A surface that mixes small hydrophobic side chains with lysines and glutamates poses a chemical problem: a binder must cover the greasy parts without stranding charges or backbone groups away from water. Here that surface spanned a helix, a loop and a neighbouring strand of the restriction endonuclease type IV Mrr domain-containing protein from Sulfurovum sp. AS07-7. All structures and binding effects below were computed, not measured in a laboratory.

Target sequence: MKELVELLAKKGIVFKSLKSIDASKLKSRKKIDIYIGVDLKNSYCALFQIYKKSRFIKKDANEVVELVQRLETFNESKIKFRYIIIKSPICSKAKLFLEENDFKVVEKIDAVS

Starting binder, a 78-residue miniprotein: NRERKERVARRIFRLYANLMSEVLREIRRKGRASPQEMETLEMLFEFLEYLAEKYPEFLKGSKRYFRLRRAYRRIMSQ

Structure prediction before any mutation:
């Protein structure tokens, strides 16, 4: 988690709090890290870290959009900012769909860059 | 490069230290920490501690981190 906080802070995204949410609480069996946070302006943020190594396709994006809606219900609040970290290649159709649903796709950090 | 990474991390360290100072100031003004403020302090201090371990040079020439740690420990012991 602290490495994720550092990653996002380097991109200008700062949290006052960040909590891990077990995917089972959102009725999901997927291997995905889910977080809910609060930014400097007291807006709720969602973070999804994807561990899939194969190409991220539109089906995957649909599942994440559904998860953020379940997270809003679980947290009883609107989630204004949505961040997703994908380490594998992403299909352009999937990326467009995420962006249409107000997700920001955060590029993986290269340890050398 | 390493110098750029260190410079960015130092800026982040200062930003989080400022944020923690703001939360502590509000707690002192109110005389009590809310559950949300306690969670915020825990997250902020744990992250500062992580950076201080990774970049010990950030502590050189300044007592700020140690004052924040003392204040944090005092509040968490209440």
């Amino acid at each position: 988690m602290k490495e994720l906080v550092e990653l996002l802070a380097k991109k200008g995204i700062v949290f006052k709090s960040l909590k891990s949410i077990d995917a089972s609480k959102l009725k999901s069996r997927k291997k995905i890290d889910i977080y809910i946070g609060v930014d400097l302006k007291n807006s709720y943020c969602a973070l999804f870290q994807i561990y899939k190594k194969s190409r991220f396709i539109k089906k995957d994006a649909n599942e994440v959009v559904e998860l953020v809606q379940r997270l809003e219900t679980f947290n009883e609040s609107k989630i204004k900012f949505r961040y997703i970290i994908i380490k594998s290649p992403i299909c352009s159709k999937a990326k467009l769909f995420l962006e249409e649903n107000d997700f920001k796709v955060v590029e993986k950090i290269d340890a050398v860059s | 490069n390493r110098e750029r990474k260190e410079r960015v991390a130092r800026r982040i360290f200062r930003l989080y230290a400022n944020l923690m100072s703001e939360v502590l100031r509000e707690i002192r003004r109110k005389g009590r920490a809310s559950p949300q403020e306690m969670e915020t302090l825990e997250m902020l201090f744990e992250f500062l501690e992580y950076l201080a371990e990774k970049y010990p040079e950030f502590l050189k020439g300044s007592k700020r981190y140690f004052r924040l740690r003392r204040a944090y420990r005092r509040i968490m012991s209440q």

The binder's first helix laid Val8, Ile12, Leu15, Tyr16 and Leu19 against the target. Its second contributed Met43, Phe47 and Tyr50, with salt bridges from Glu39 to target Lys19 and from Lys54 to target Glu6. Each step was compared with the baseline, the best design up to that point.

Following Thr40His, in the second helix, the complex was predicted to be more stable. Threonine had only grazed target Lys16 and Ser17. Histidine rested against both and hydrogen-bonded to the Lys16 backbone, suggesting that a longer polar side chain suited this strand. Although the binder's Glu39 salt bridge disappeared, His40 entered the baseline.

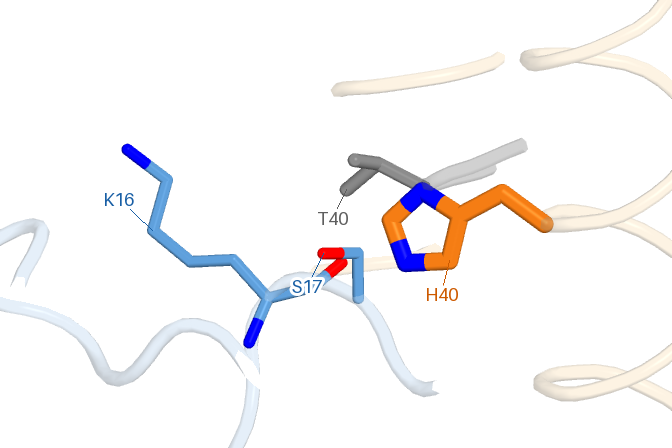
Thr40His beside target Lys16 and Ser17, with the old side chain in gray, the new one in orange and target residues in blue. Only one of the repeated predictions is pictured each time, with dashes for its possible hydrogen bonds; only those that persist from model to model count as bonds in the text.

Met43Glu, a turn further along, sent predicted binding down. Methionine had lain against target Ser17 and Leu18, whereas the variant had no reliable placement. Burying a carboxylate against the strand may have been too costly.

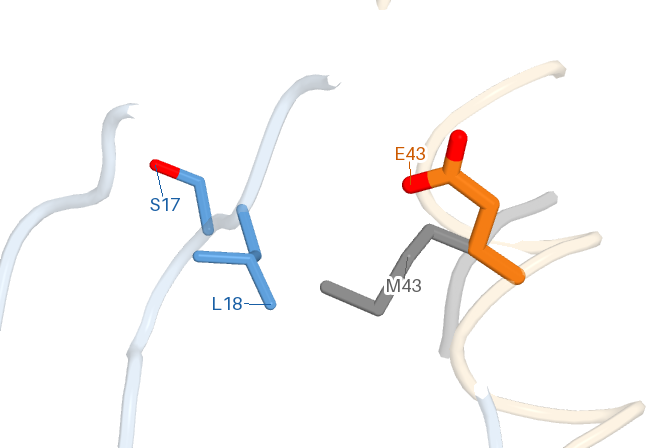
Met43Glu with target Ser17 and Leu18.

Given Arg11Asp, Tyr16Leu and Lys54His together, the binder was expected to bind far worse. Arg11 had no lasting contact, but Tyr16 had covered target Val5 and Val14 and hydrogen-bonded to the Phe15 backbone, while Lys54 had paired with target Glu6. Leucine lacks a hydroxyl, and histidine is shorter than lysine and mostly neutral. No dependable pose emerged, and the blame could not be divided.

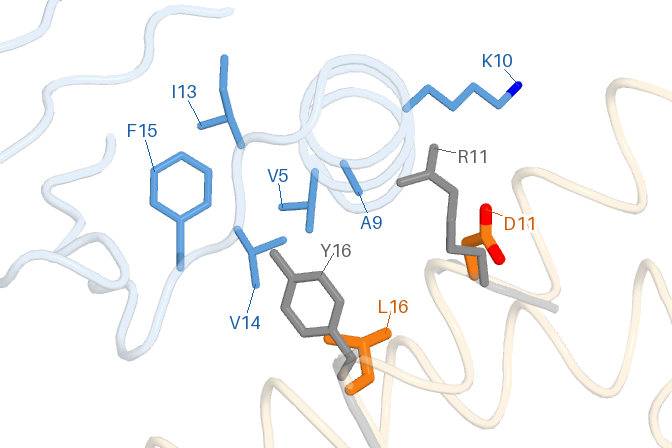
Tyr16Leu and Arg11Asp, overlaid on the earlier pose, near target Val5, Lys10, Val14 and Phe15.

Predicted binding after Leu44Ile, in the second helix, improved greatly. Neither isomer touched the target steadily, so the effect was probably indirect, perhaps through the branched side chain adjusting how the helices sat. Binder Arg11 gained a hydrogen bond to the target's Lys10 backbone, Tyr55 gained one to target Glu6, and the Glu39 salt bridge returned, though His40 lost its hydrogen bond. Ile44 joined the baseline.

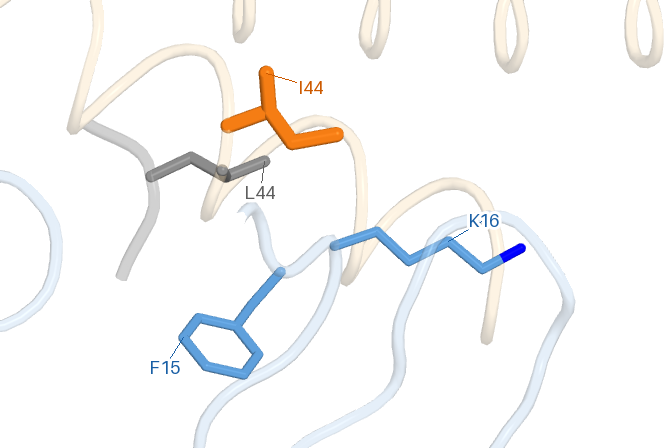
Leu44Ile near target Phe15 and Lys16.

With Glu22Leu, in the first helix, the modelled complex was much less stable. Neither side chain held a steady contact with the target, and the contacts left this loss unexplained.

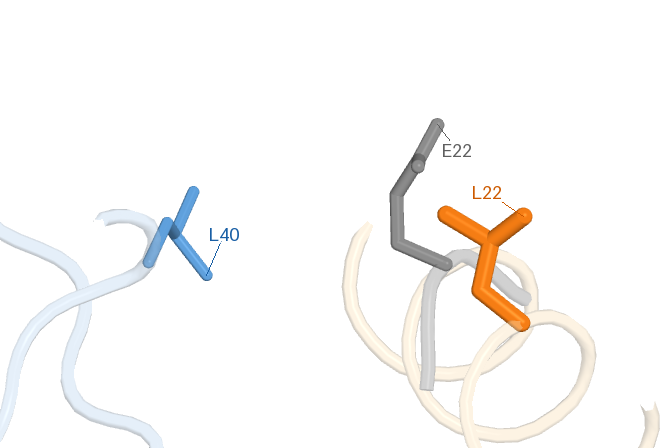
Glu22Leu near target Leu40.

The next step combined Ile12Tyr, Glu46His and Tyr55Phe, and computed binding fell sharply. Ile12 had fitted against target Ala9 and Lys10; the bulkier tyrosine met target Leu40 instead, in a shifted pose. Glu46 had only brushed target Lys2, while histidine reached Met1, Lys2 and Val5. Phe55, lacking the hydroxyl, lost the hydrogen bond to target Glu6. The new contacts evidently did not make up for the old ones.

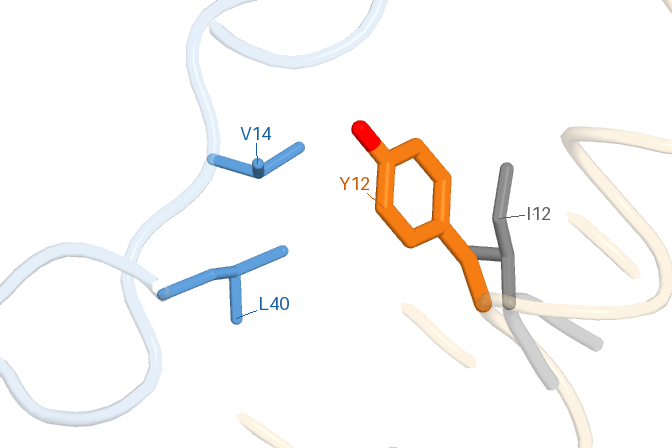
Ile12Tyr with target Val14 and Leu40, the old binder overlaid on the new pose.

A binder carrying Phe47Leu was predicted to bind far worse. The ring, in the second helix, had spread across target Lys2, Val5 and Glu6, and without it the binder could not be placed with confidence. Hydrophobicity alone seemed insufficient here.

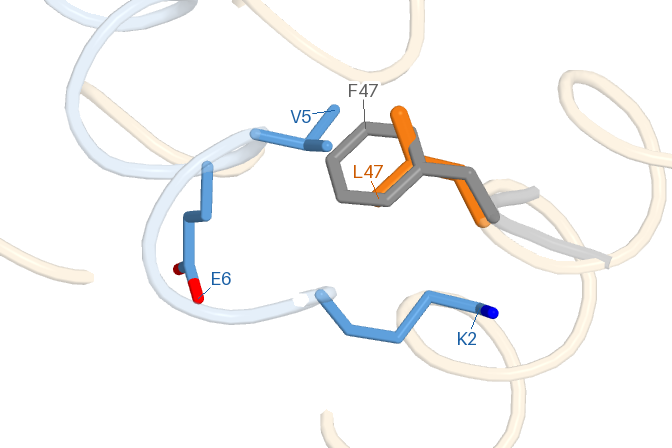
Phe47Leu, overlaid on the earlier pose, with target Lys2, Val5 and Glu6.

After Val8Arg, Glu22Phe and Glu39Arg, predicted binding deteriorated severely. Val8 had touched target Lys10, Glu39 had paired with target Lys19, and Glu22 had no steady partner. The pose became uncertain. Arginines placed near lysines could have been repelled, although no single replacement was isolated.

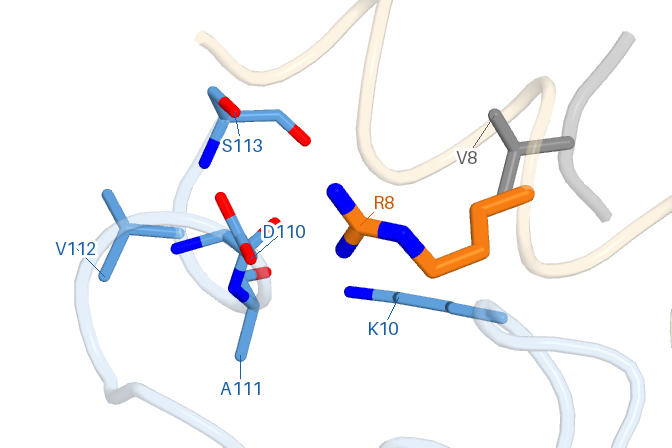
Val8Arg, overlaid on the earlier pose, near target Lys10 and the stretch from Asp110 to Ser113.

Following Phe47Ser, the computed complex was far less stable, with no trustworthy pose. A small polar side chain presumably left bare the patch that phenylalanine had covered around target Val5.

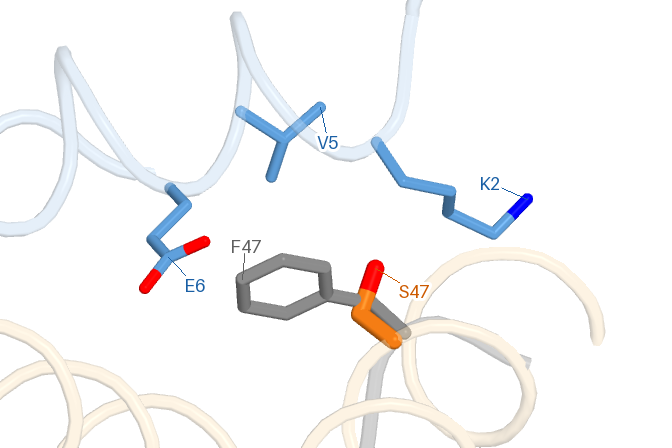
Phe47Ser, overlaid on the earlier pose, with target Lys2, Val5 and Glu6.

Met20Phe, Glu39Asp and Ile44Arg together lowered predicted binding. Position 20 made no steady contact in either form. Aspartate kept the charge at 39 but lost the salt bridge to target Lys19, plausibly because it is shorter. Arg44, unlike isoleucine, hydrogen-bonded to the target's Lys16 backbone, yet binder Arg11, Leu15 and Leu19 lost contacts. One new hydrogen bond did not guarantee a better interface.

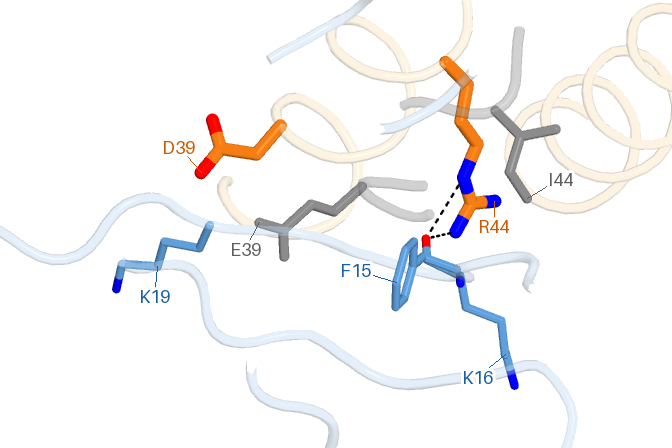
Ile44Arg and Glu39Asp with target Phe15, Lys16 and Lys19.

Given Glu39Met alone, the binder was expected to bind much worse. Methionine exchanged the salt bridge for contacts with target Leu18, Lys19, Ser20 and Tyr35. The pose shifted, and binder Val8 and Arg11 lost their hold on target Lys10. The charge pair may have helped keep the binder in register.

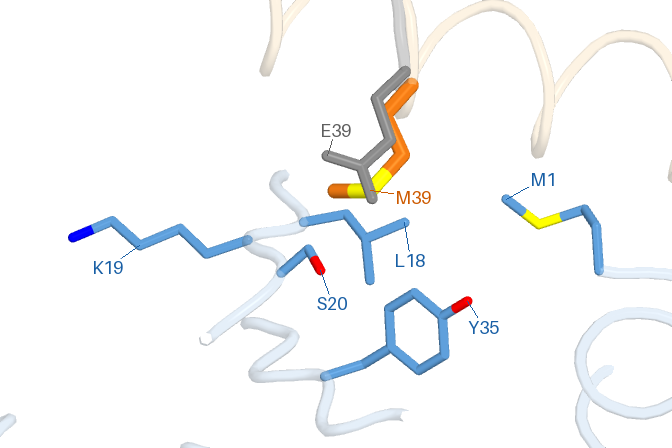
Glu39Met with target Leu18, Lys19, Ser20 and Tyr35, the old binder overlaid on the new pose.

Modelled binding after Leu15Ser, in the first helix, deteriorated. Leucine had leaned on target Val14, which serine scarcely reached, so lost hydrophobic contact was the likely cost.

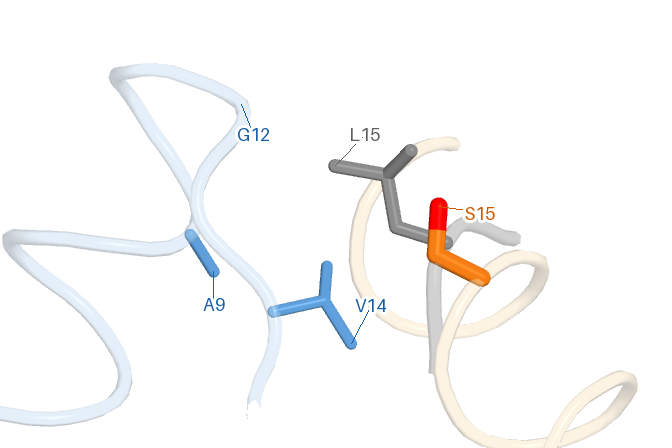
Leu15Ser near target Ala9, Gly12 and Val14.

With Phe47His, the complex was predicted to be far less stable, and its pose was unresolved. Histidine kept a ring, but a smaller and more polar one. Together with leucine and serine, it suggested that the surface at target Lys2, Val5 and Glu6 needed a broad nonpolar face.

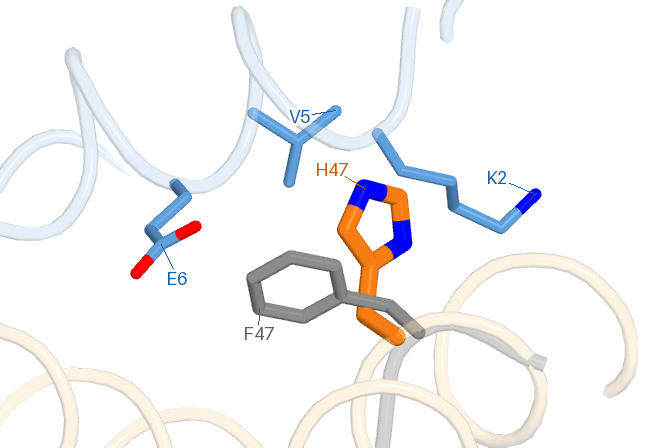
Phe47His, overlaid on the earlier pose, with target Lys2, Val5 and Glu6.

Ile12Val, Gln36Thr and Met43Gln together raised predicted binding. Valine kept isoleucine's contacts with target Ala9 and Lys10, and position 36 had no steady partner before or after. Met43 had touched target Val5 in this baseline; glutamine instead lay against Ser17 and hydrogen-bonded to the Leu18 backbone. A neutral amide can donate a hydrogen bond and carries no charge to bury, which may distinguish it from the earlier glutamate. The credit could not be separated, and all three replacements entered the baseline.

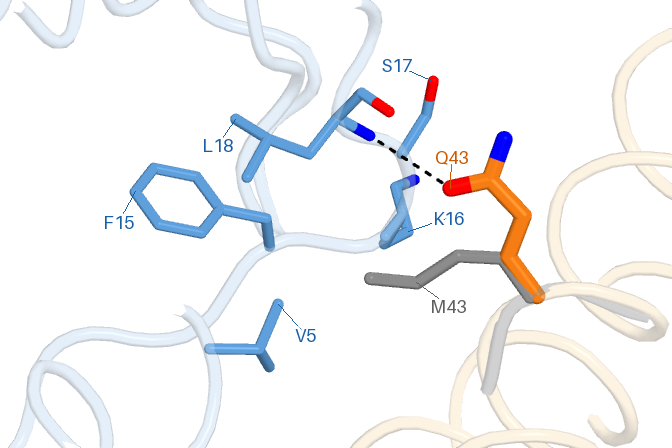
Met43Gln with target Val5 and the stretch from Phe15 to Leu18.

A binder bearing Glu39Tyr, Phe47Met and Tyr50Gln was expected to bind far worse. This step removed the charge facing target Lys19, the ring over Val5, and the tyrosine that touched Lys2 and hydrogen-bonded to Glu6. No credible pose remained, in keeping with the single replacements at 39 and 47.

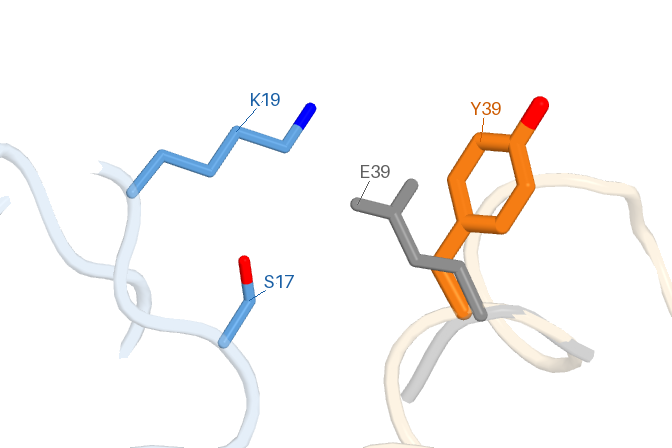
Glu39Tyr, overlaid on the earlier pose, with target Ser17 and Lys19.

Predicted binding after Arg28Glu, in the first helix, deteriorated markedly. Neither residue touched the target steadily, yet binder Arg11, Leu15 and Tyr16 lost contacts with target Lys10, Val14 and Ala9, respectively. The charge reversal may have disturbed the binder itself, but the contacts did not establish a cause.

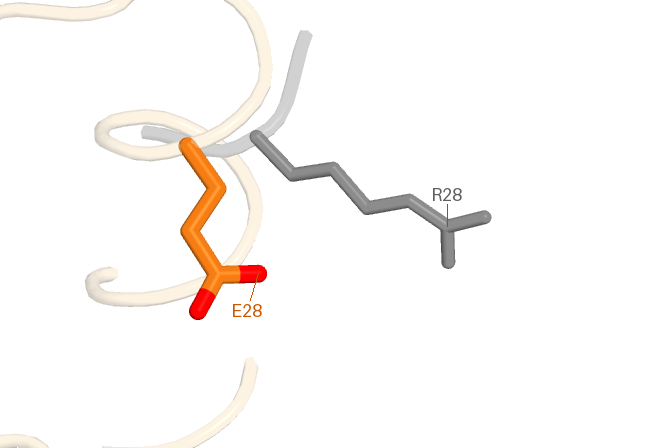
Arg28Glu, with no target residue close enough to be drawn.

The best design overall carried Ile12Val, Gln36Thr, Thr40His, Met43Gln and Leu44Ile. It was predicted to bind far better than the starting binder, and its interface was modelled with confidence.

Final binder: NRERKERVARRVFRLYANLMSEVLREIRRKGRASPTEMEHLEQIFEFLEYLAEKYPEFLKGSKRYFRLRRAYRRIMSQ

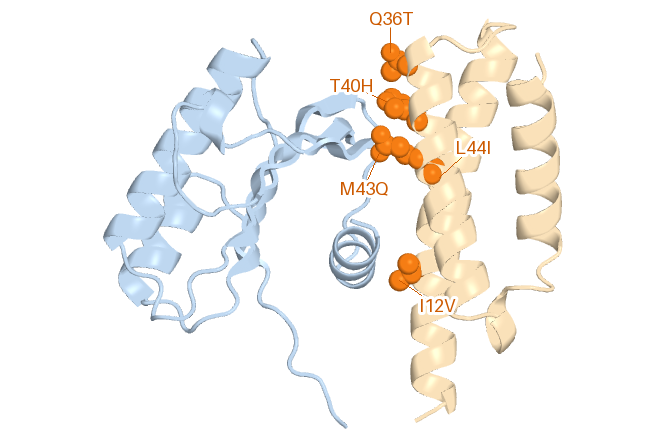
The final complex, with the target in pale blue, the binder in pale orange and the side chains that differ from the start as orange spheres.

Against the target's helix, the predictions favored phenylalanine at binder position 47, with Tyr50, Lys54 and Tyr55 offering polar partners to target Glu6, although those three were never varied alone. In the binder's first helix, they favored compact hydrophobic residues at 8 and 12 near target Lys10, and Leu15, Tyr16 and Leu19 around target Val14, with only Leu15 tested singly. Along the target's strand, they favored histidine at 40, a design with neutral glutamine at 43, isoleucine at 44, and glutamate at 39 to reach Lys19.

The predictions disfavored smaller or more polar side chains at 47 and 15, a negative charge at 43, and giving up the glutamate at 39. They also disfavored leucine at 22 and glutamate at 28, so a position without a steady target contact was not necessarily free to change.